The target is a DUF1878 domain-containing protein from Bacilli, possibly a single domain of it, and the binder is a 121-residue nanobody. All structures are models, and every change in binding comes from prediction, not experiment.

Target sequence: MLRLKSEELITLLYHLSIMRKPFKKGIKKKHSKAEVKDFVATYQSILDKLEEVDQEAELHEINLENDEIELLRSFLPWYIGELEAEINEEQQQGLDILKTINHMLLIPA

Starting nanobody: QVQLVESGGGLVQPGGSLRLSCAASGINFFILYMGWYRQAPGKQRELVARSSFSGRTKYADSVKGRFTISRDNDKSTVYLQMNSLKPEDTAVYYCNIEYYRPGQARLFDSWGQGTQVTVSS

Structure prediction before any mutation:
Amino acid sequence: MLRLKSEELITLLYHLSIMRKPFKKGIKKKHSKAEVKDFVATYQSILDKLEEVDQEAELHEINLENDEIELLRSFLPWYIGELEAEINEEQQQGLDILKTINHMLLIPA
Amino acid sequence: QVQLVESGGGLVQPGGSLRLSCAASGINFFILYMGWYRQAPGKQRELVARSSFSGRTKYADSVKGRFTISRDNDKSTVYLQMNSLKPEDTAVYYCNIEYYRPGQARLFDSWGQGTQVTVSS
């Protein structure tokens, strides 16, 4: 179970939303058509779960399946690395939040 | 500054159709949700339909099967196709967006000015 504050939820949702198309393009280069379909469905399931929560609540509980957790564990370290290469001061809070979420995913349930 | 431009309202007979549109413009924002609310005289504003950036939709029970929301993310535009219109659909329809601004970990919202839809025999 992933427990997110509102700012963490919104930050994760934003970054996954903007990266949906780049993610699909990237995995098409390395995977079969069937595998791409599965990864895209998993990515979309994560988005759907984040979009279902009440954005006005202070704490959100997100029940992720094992394949969703593994996708995030693969995606976030790579994405954090990309952001670190180009981030400016205004975006540092978002980067720190993504690092916090990444650490949460490393902790066994 | 986020600006919303609504269009497509008007007068129509029962059973008729209308298509509403709402285009958002501005810089430094990302729209997570776009949707339509309506308010009839003397009533509270109510959700009609909402679409997420990824295409997830929610509808009021009263419009399911008759109204269809769609969204063009490249144009930052949301549409509401309203079919089989009834007199009880008469209201001012408001576009609403909920958006993220880079560098601010919160969700902002903005409302259109509203467009009148009148369904009368």

Residues are numbered sequentially along each chain, without an antibody numbering scheme, and belong to the nanobody unless marked as the target's.

The starting design sits on a mostly helical surface. In CDR1, Phe30 rests on target Tyr14, Ser17 and Ile18, Leu32 on target Leu13, and Tyr33 hydrogen bonds to target Gln55 and the backbone of target Glu51. In CDR2, Ser52 and Ser54 hydrogen bond to target Glu51, Ser54 also reaches target Arg20 and Gln44, and Arg56 forms a salt bridge with target Glu52. From CDR3, Tyr100, Ala105 and Leu107 together cover target Glu7, Ile10 and Tyr14.

## Round 1: positions 98 and 103

Two CDR3 mutations come together: glutamate 98 to lysine and glycine 103 to serine. Glu98 has no lasting target contact, and Gly103 only grazes target Glu90 and Gln93. The pair ranks better and becomes the current lead.

Lys98 also finds no steady partner, while Ser103 makes a backbone-to-backbone hydrogen bond with target Glu90. Tyr100 gains packing and a hydrogen bond with target Thr11, though Tyr33 and Ser52 each lose a contact with target Glu51. A positive charge may suit this acidic site, but neither mutation can be credited alone.

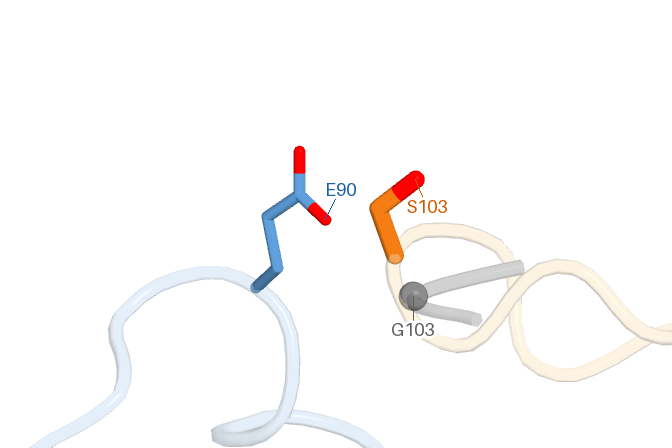
Glycine 103 to serine beside target Glu90, with the old side chain in gray, the new one in orange and target residues in blue. Each close-up shows one of several predicted models, with close polar atoms joined by dashes; the text goes by what most predictions agree on, which may be fewer bonds.

## Round 2: position 101

Arginine 101, in CDR3 and without a steady target contact, is mutated to glutamate. Computed binding goes down, and the lead stays.

Glu101 has no steady partner either, so contacts do not explain the result. Added negative charge near an acidic surface is one possible cause.

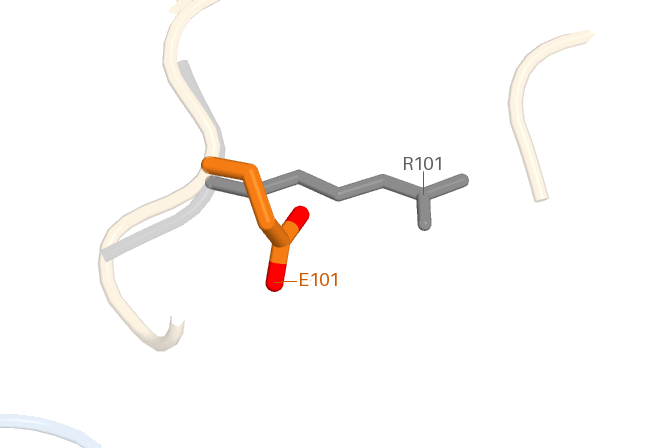
Arginine 101 to glutamate, with no target residue near enough to draw.

## Round 3: position 102

Proline 102 to valine replaces a CDR3 residue lying against target Gln91. The variant ranks about level with the lead and is not kept.

Val102 touches target Tyr14 and Glu90 as well as Gln91, but Ser103 loses its backbone hydrogen bond. The gain and the loss may cancel.

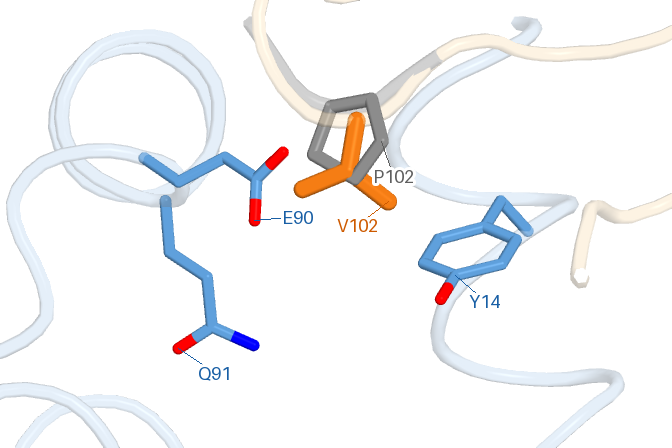
Proline 102 to valine, with target Tyr14, Glu90 and Gln91.

## Round 4: position 33

Tyrosine 33 to phenylalanine removes a hydroxyl from CDR1, where Tyr33 packs against target Gln55 and hydrogen bonds to it. The mutation is predicted to stabilize the complex and is carried forward.

Phe33 settles against target Leu13 and Glu51. Ser52 regains its packing on target Glu51, and Ser54 picks up a hydrogen bond to target Gln44. Without a hydroxyl to satisfy, the ring probably fits better against the nonpolar parts of these helices.

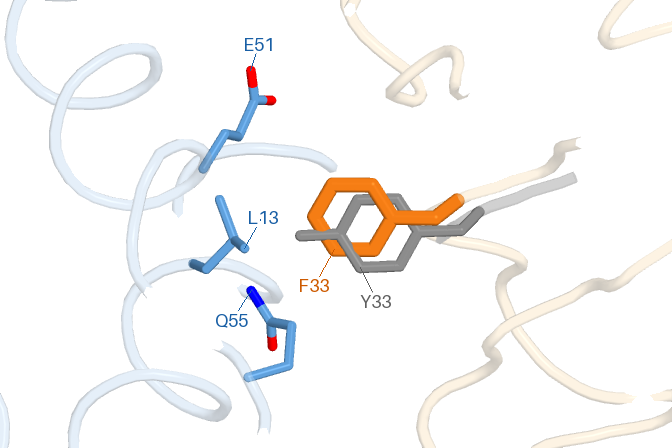
Tyrosine 33 to phenylalanine, with target Leu13, Glu51 and Gln55.

## Round 5: position 50

In CDR2, arginine 50 hydrogen bonds to the backbone of target Glu51 and is mutated to glutamine. This design is superior by the score and takes over as the current lead.

Gln50 hydrogen bonds to Gln55, in a target loop that lost its bond to position 33 in the previous round. A shorter, neutral amide may fit here more easily than arginine, despite the acidic surroundings.

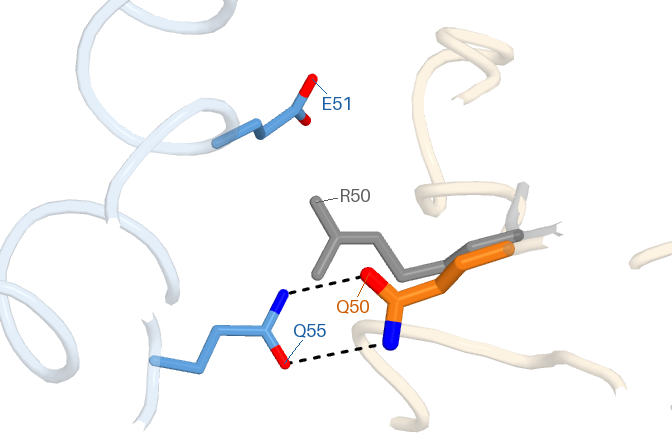
Arginine 50 to glutamine, with target Glu51 and Gln55.

## Round 6: position 100

Tyrosine 100 to serine shrinks a CDR3 residue that covers target Ile10, Thr11 and Tyr14 and hydrogen bonds to target Thr11. Computed binding falls sharply, so Tyr100 stays.

Ser100 only brushes target Ile10 and Tyr14, and Leu32 loses the contact it has with target Tyr14 in the lead. Serine keeps a hydroxyl but apparently lacks the reach to place it and the bulk to cover this patch.

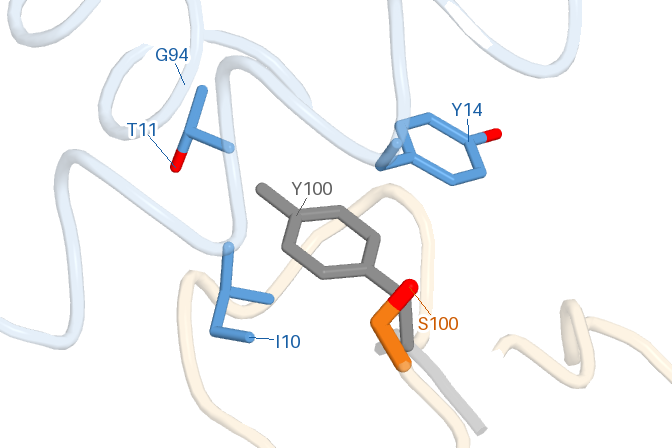
Tyrosine 100 to serine, with target Ile10, Thr11, Tyr14 and Gly94.

## Round 7: position 53

Phenylalanine 53 in CDR2, now in only light contact with target Ser17, is mutated to tyrosine. Predicted binding is essentially unchanged, and the lead keeps Phe53.

Tyr53 skims target Ser17 and Glu51. The ring seems too peripheral for an added hydroxyl to matter.

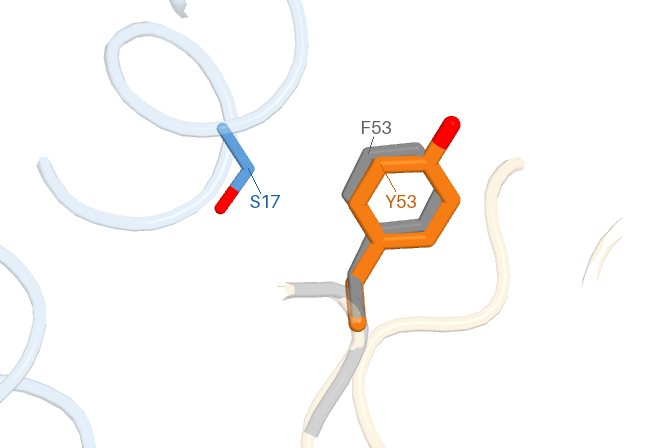
Phenylalanine 53 to tyrosine, with target Ser17.

## Round 8: positions 33 and 53

Phenylalanine 33 to arginine is paired with phenylalanine 53 to tyrosine. In the lead, Phe33 lies against target Leu13, Glu51 and Gln55, while Phe53 hardly reaches target Ser17. The pair is predicted to bind far worse and is dropped.

Arg33 retains only target Gln55, and Tyr53 packs against target Ser17. The hydrogen bonds from Gln50 to target Gln55 and from Ser54 to target Gln44 disappear. Since Tyr53 alone is neutral, arginine is the likely cause, a flexible charged chain substituting poorly for a ring beside target Leu13.

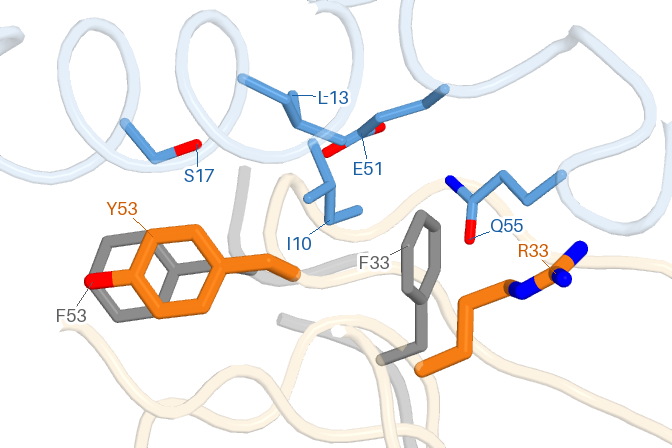
Phenylalanine 33 to arginine and phenylalanine 53 to tyrosine, with target Ile10, Leu13, Ser17, Glu51 and Gln55.

## Round 9: positions 30 and 50

This round combines phenylalanine 30 to isoleucine with glutamine 50 to phenylalanine. Phe30 spans target Tyr14, Ser17 and Ile18, and Gln50 bonds to target Gln55. The variant ranks far worse, leaving the lead in place.

Ile30 reaches only target Tyr14, and Phe50 has no steady contact. Lys98, which in the lead now rests on target Gln55, loses that contact. Reduced coverage of the helix and the missing polar partner could each contribute.

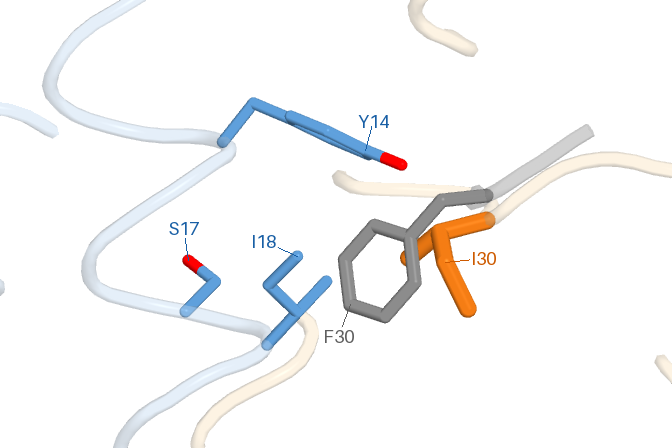
Phenylalanine 30 to isoleucine, with target Tyr14, Ser17 and Ile18.

## Round 10: positions 32 and 103

The mutations are leucine 32 to tyrosine and serine 103 to asparagine. Leu32 nestles among target Ile10, Leu13 and Tyr14, while Ser103 by now only grazes target Glu90 and Gln93. Together they are predicted to destabilize the complex greatly, and neither is kept.

Tyr32 misses target Tyr14, and Asn103 stays marginal. Phe30 comes off target Ile18, and Phe33 off target Leu13 and Glu51. This suggests that the larger ring displaces CDR1, although it is not tested alone.

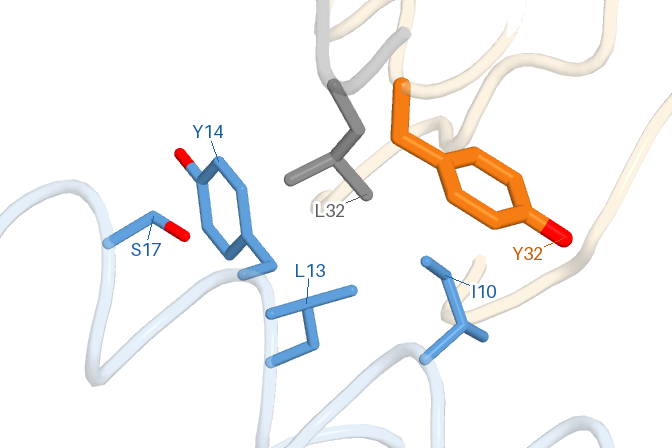
Leucine 32 to tyrosine, with target Ile10, Leu13, Tyr14 and Ser17.

## Round 11: positions 58 and 102

Lysine 58 to proline in CDR2 accompanies proline 102 to phenylalanine. Both old residues make only glancing contacts, Lys58 with target Glu51, Glu52 and Val53, and Pro102 with target Tyr14 and Glu90. The result is far inferior by the score and is set aside.

Pro58 has no steady contact. Phe102 reaches target His15, Ile87 and Gln91, while Leu32 leaves target Tyr14. Proline may strain the backbone, or the new ring may shift the binder; the pair cannot distinguish these.

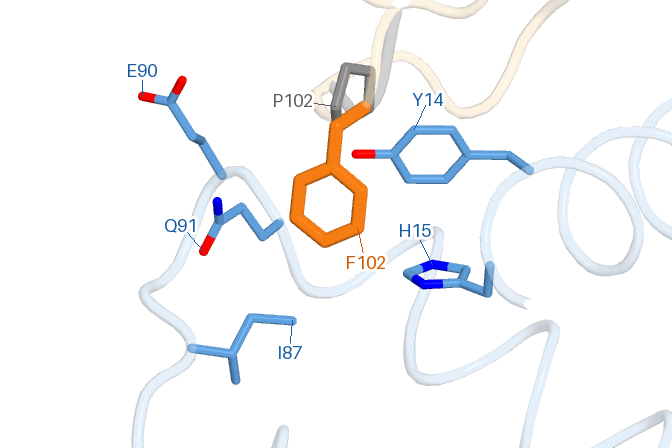
Proline 102 to phenylalanine, with target Tyr14, His15, Ile87, Glu90 and Gln91.

## Round 12: positions 53 and 103

Phenylalanine 53 to tyrosine returns, with serine 103 to glycine. Phe53 sits loosely by target Ser17, and Ser103 by target Glu90 and Gln93. The combination ranks worse, and the lead holds.

Tyr53 remains peripheral. Gly103 and Ala105 form backbone hydrogen bonds with target Glu90 and Gln93, respectively, but Tyr100 loses target Thr11 and Leu32 loses target Tyr14. With Tyr53 neutral alone, glycine is the likelier cause, perhaps because it lets CDR3 settle differently.

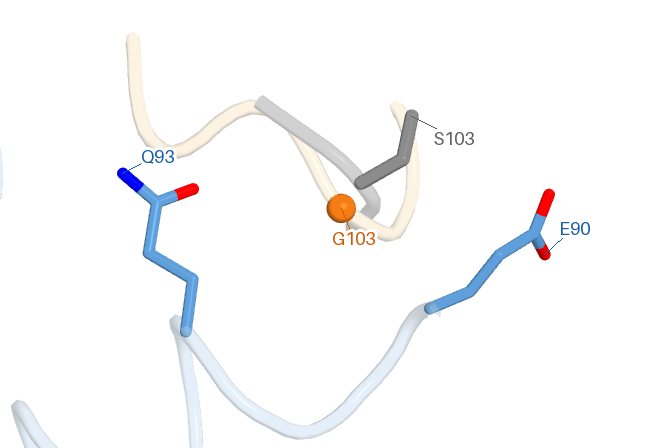
Serine 103 to glycine, with target Glu90 and Gln93.

## Round 13: position 105

Alanine 105 to tyrosine enlarges a CDR3 residue that now lies against target Gln93. The design is predicted to bind much worse, so alanine remains.

Tyr105 packs against target Gln93, Gly94 and Ile97 and hydrogen bonds to the backbone of target Glu90 and Gly94. Meanwhile, Leu32 loses target Tyr14, Gln50 its bond to target Gln55, and Ser52 its packing on target Glu51. The ring seems to win local contacts by levering the rest of the binder out of position.

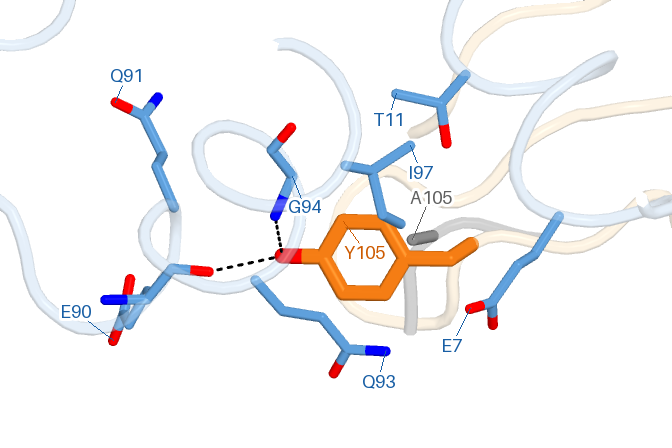
Alanine 105 to tyrosine, with target Glu7, Thr11, Glu90, Gln91, Gln93, Gly94 and Ile97.

## Round 14: position 98

Lysine 98, resting on target Gln55, is mutated to tyrosine. Computed binding goes down, and the mutation is discarded.

Tyr98 keeps that contact and adds a hydrogen bond to target Glu56, but Gln50 loses target Gln55 and Leu32 loses target Tyr14. The ring may crowd the target loop, and losing the positive charge may also matter.

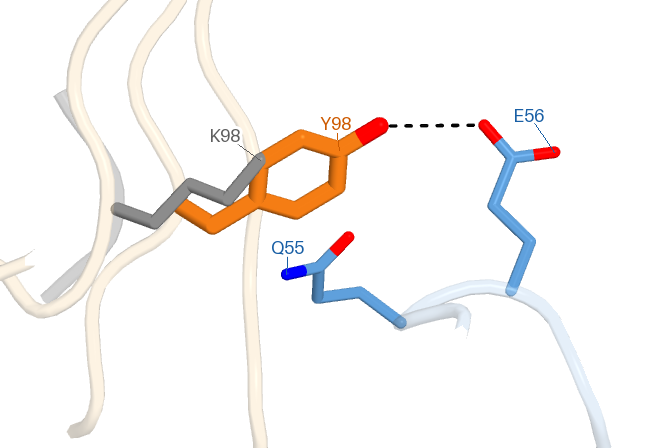
Lysine 98 to tyrosine, with target Gln55 and Glu56.

## Round 15: positions 54 and 100

Serine 54 to glutamine joins tyrosine 100 to phenylalanine. Ser54 hydrogen bonds to target Gln44 and Glu51, and Tyr100 bonds to target Thr11 while covering target Ile10 and Tyr14. The pair ranks far below the lead and goes no further.

Gln54 bonds to target Arg20 instead and leans on target Leu47 and Glu51. Phe100 preserves the ring's packing but cannot make the hydrogen bond. Either lost hydroxyl, or the extra length at 54, could be responsible.

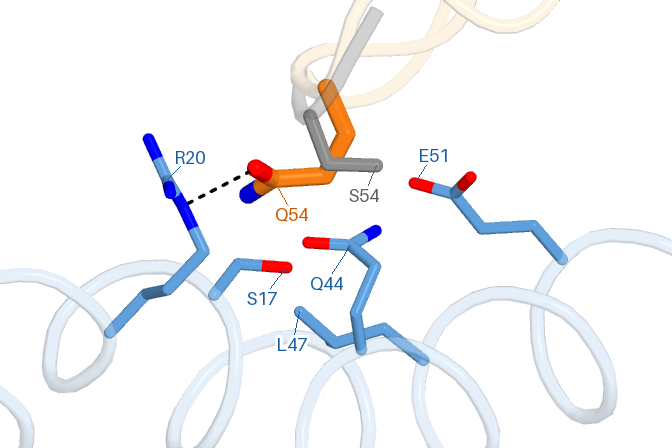
Serine 54 to glutamine, with target Ser17, Arg20, Gln44, Leu47 and Glu51.

## Round 16: position 102

Proline 102, lightly touching target Tyr14 and Glu90, is mutated to isoleucine. By the score the two designs are about equal, and proline stays.

Ile102 packs against target Tyr14, Glu90 and Gln91, and Lys58 gains a hydrogen bond to the backbone of target Val53. As with valine, extra packing at this edge seems to be worth little.

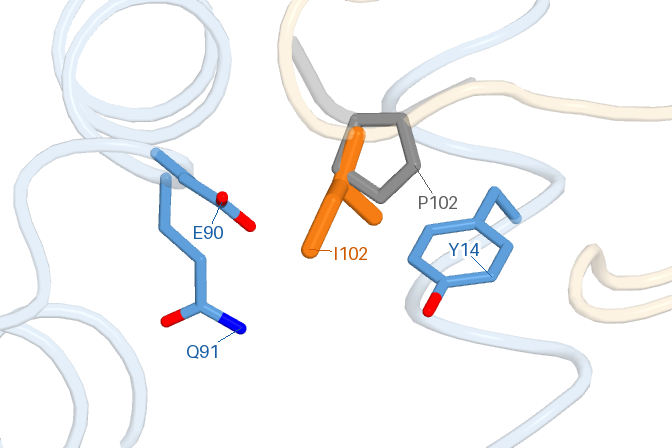
Proline 102 to isoleucine, with target Tyr14, Glu90 and Gln91.

## Round 17: positions 30 and 54

Phenylalanine 30 to tyrosine comes with serine 54 to threonine. Phe30 covers target Tyr14, Ser17 and Ile18, and Ser54 bridges target Gln44 and Glu51. The variant is inferior by the score and is not adopted.

Tyr30 loses target Ser17, and Thr54 bonds only to target Glu51. Both sites may have little spare room, though the cost cannot be assigned to either.

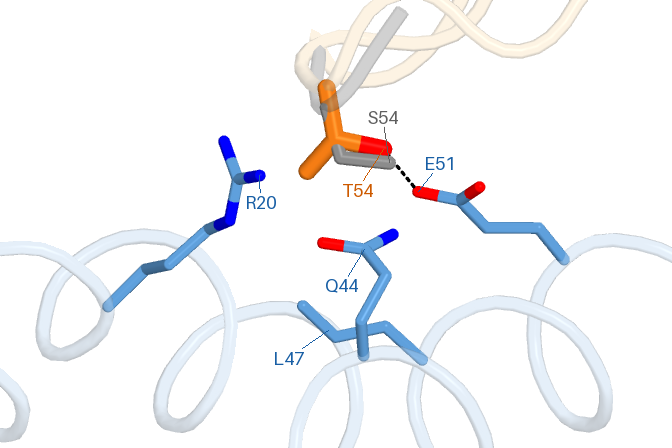
Serine 54 to threonine, with target Arg20, Gln44, Leu47 and Glu51.

## Round 18: position 104

Glutamine 104 to glutamate changes a CDR3 residue that just brushes target Gln93. Computed binding holds roughly steady, and the lead is retained.

Glu104 makes the same faint contact, and its charge probably stays out in the solvent.

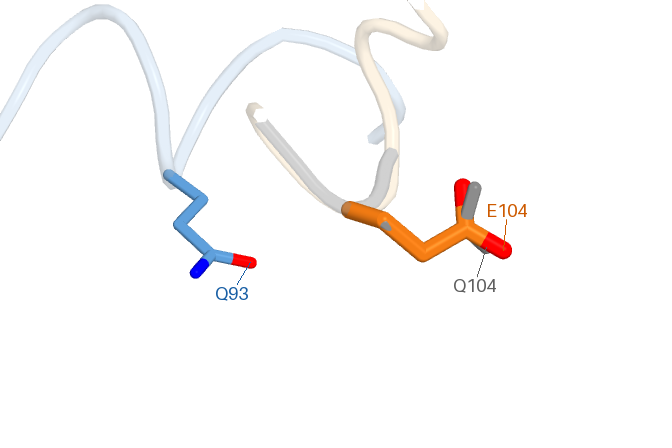
Glutamine 104 to glutamate, with target Gln93.

## The resulting design

The best design overall is the lead from round 5, carrying Phe33, Gln50, Lys98 and Ser103. It ranks far better than the start, and its interface is predicted with confidence.

Final sequence: QVQLVESGGGLVQPGGSLRLSCAASGINFFILFMGWYRQAPGKQRELVAQSSFSGRTKYADSVKGRFTISRDNDKSTVYLQMNSLKPEDTAVYYCNIKYYRPSQARLFDSWGQGTQVTVSS

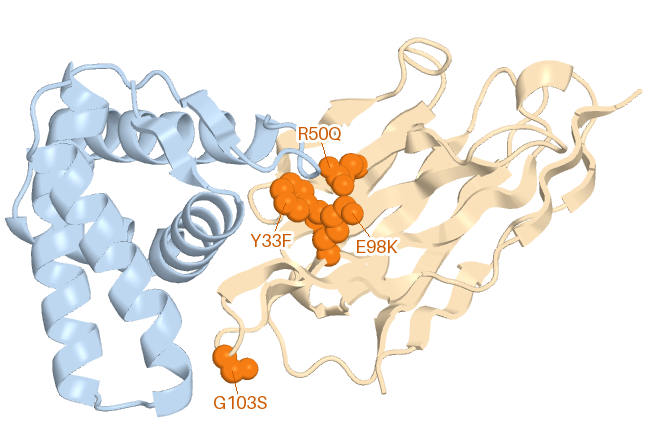
The whole final complex, with the target in pale blue, the nanobody in pale orange and the side chains that differ from the start as orange spheres.

## What this target wants

The predictions favor close, largely nonpolar cover of the target helix from Ile10 to Ile18, supplied by Phe30, Leu32, Phe33, Tyr100 and Leu107. Single mutations give the firmest evidence: position 33 prefers phenylalanine to tyrosine, and position 100 needs far more than serine offers. Contact between position 32 and target Tyr14 disappears in most variants that rank worse, making it a useful sign of fit, though not a proven cause.

On the polar side, the models favor small hydroxyl side chains at 52 and 54 for target Glu51 and Gln44, and glutamine at 50 and lysine at 98 for target Gln55. Arg56 pairs with target Glu52, but it is never varied, nor are Ser52 and Leu107.

Conservative changes at 53, 102 and 104 make little predicted difference. The predictions argue against tyrosine at 98 or 105, glutamate at 101 and probably arginine at 33 or glycine at 103. They also disfavor new contacts at the rim that come at the expense of those around target Tyr14, Glu51 and Gln55.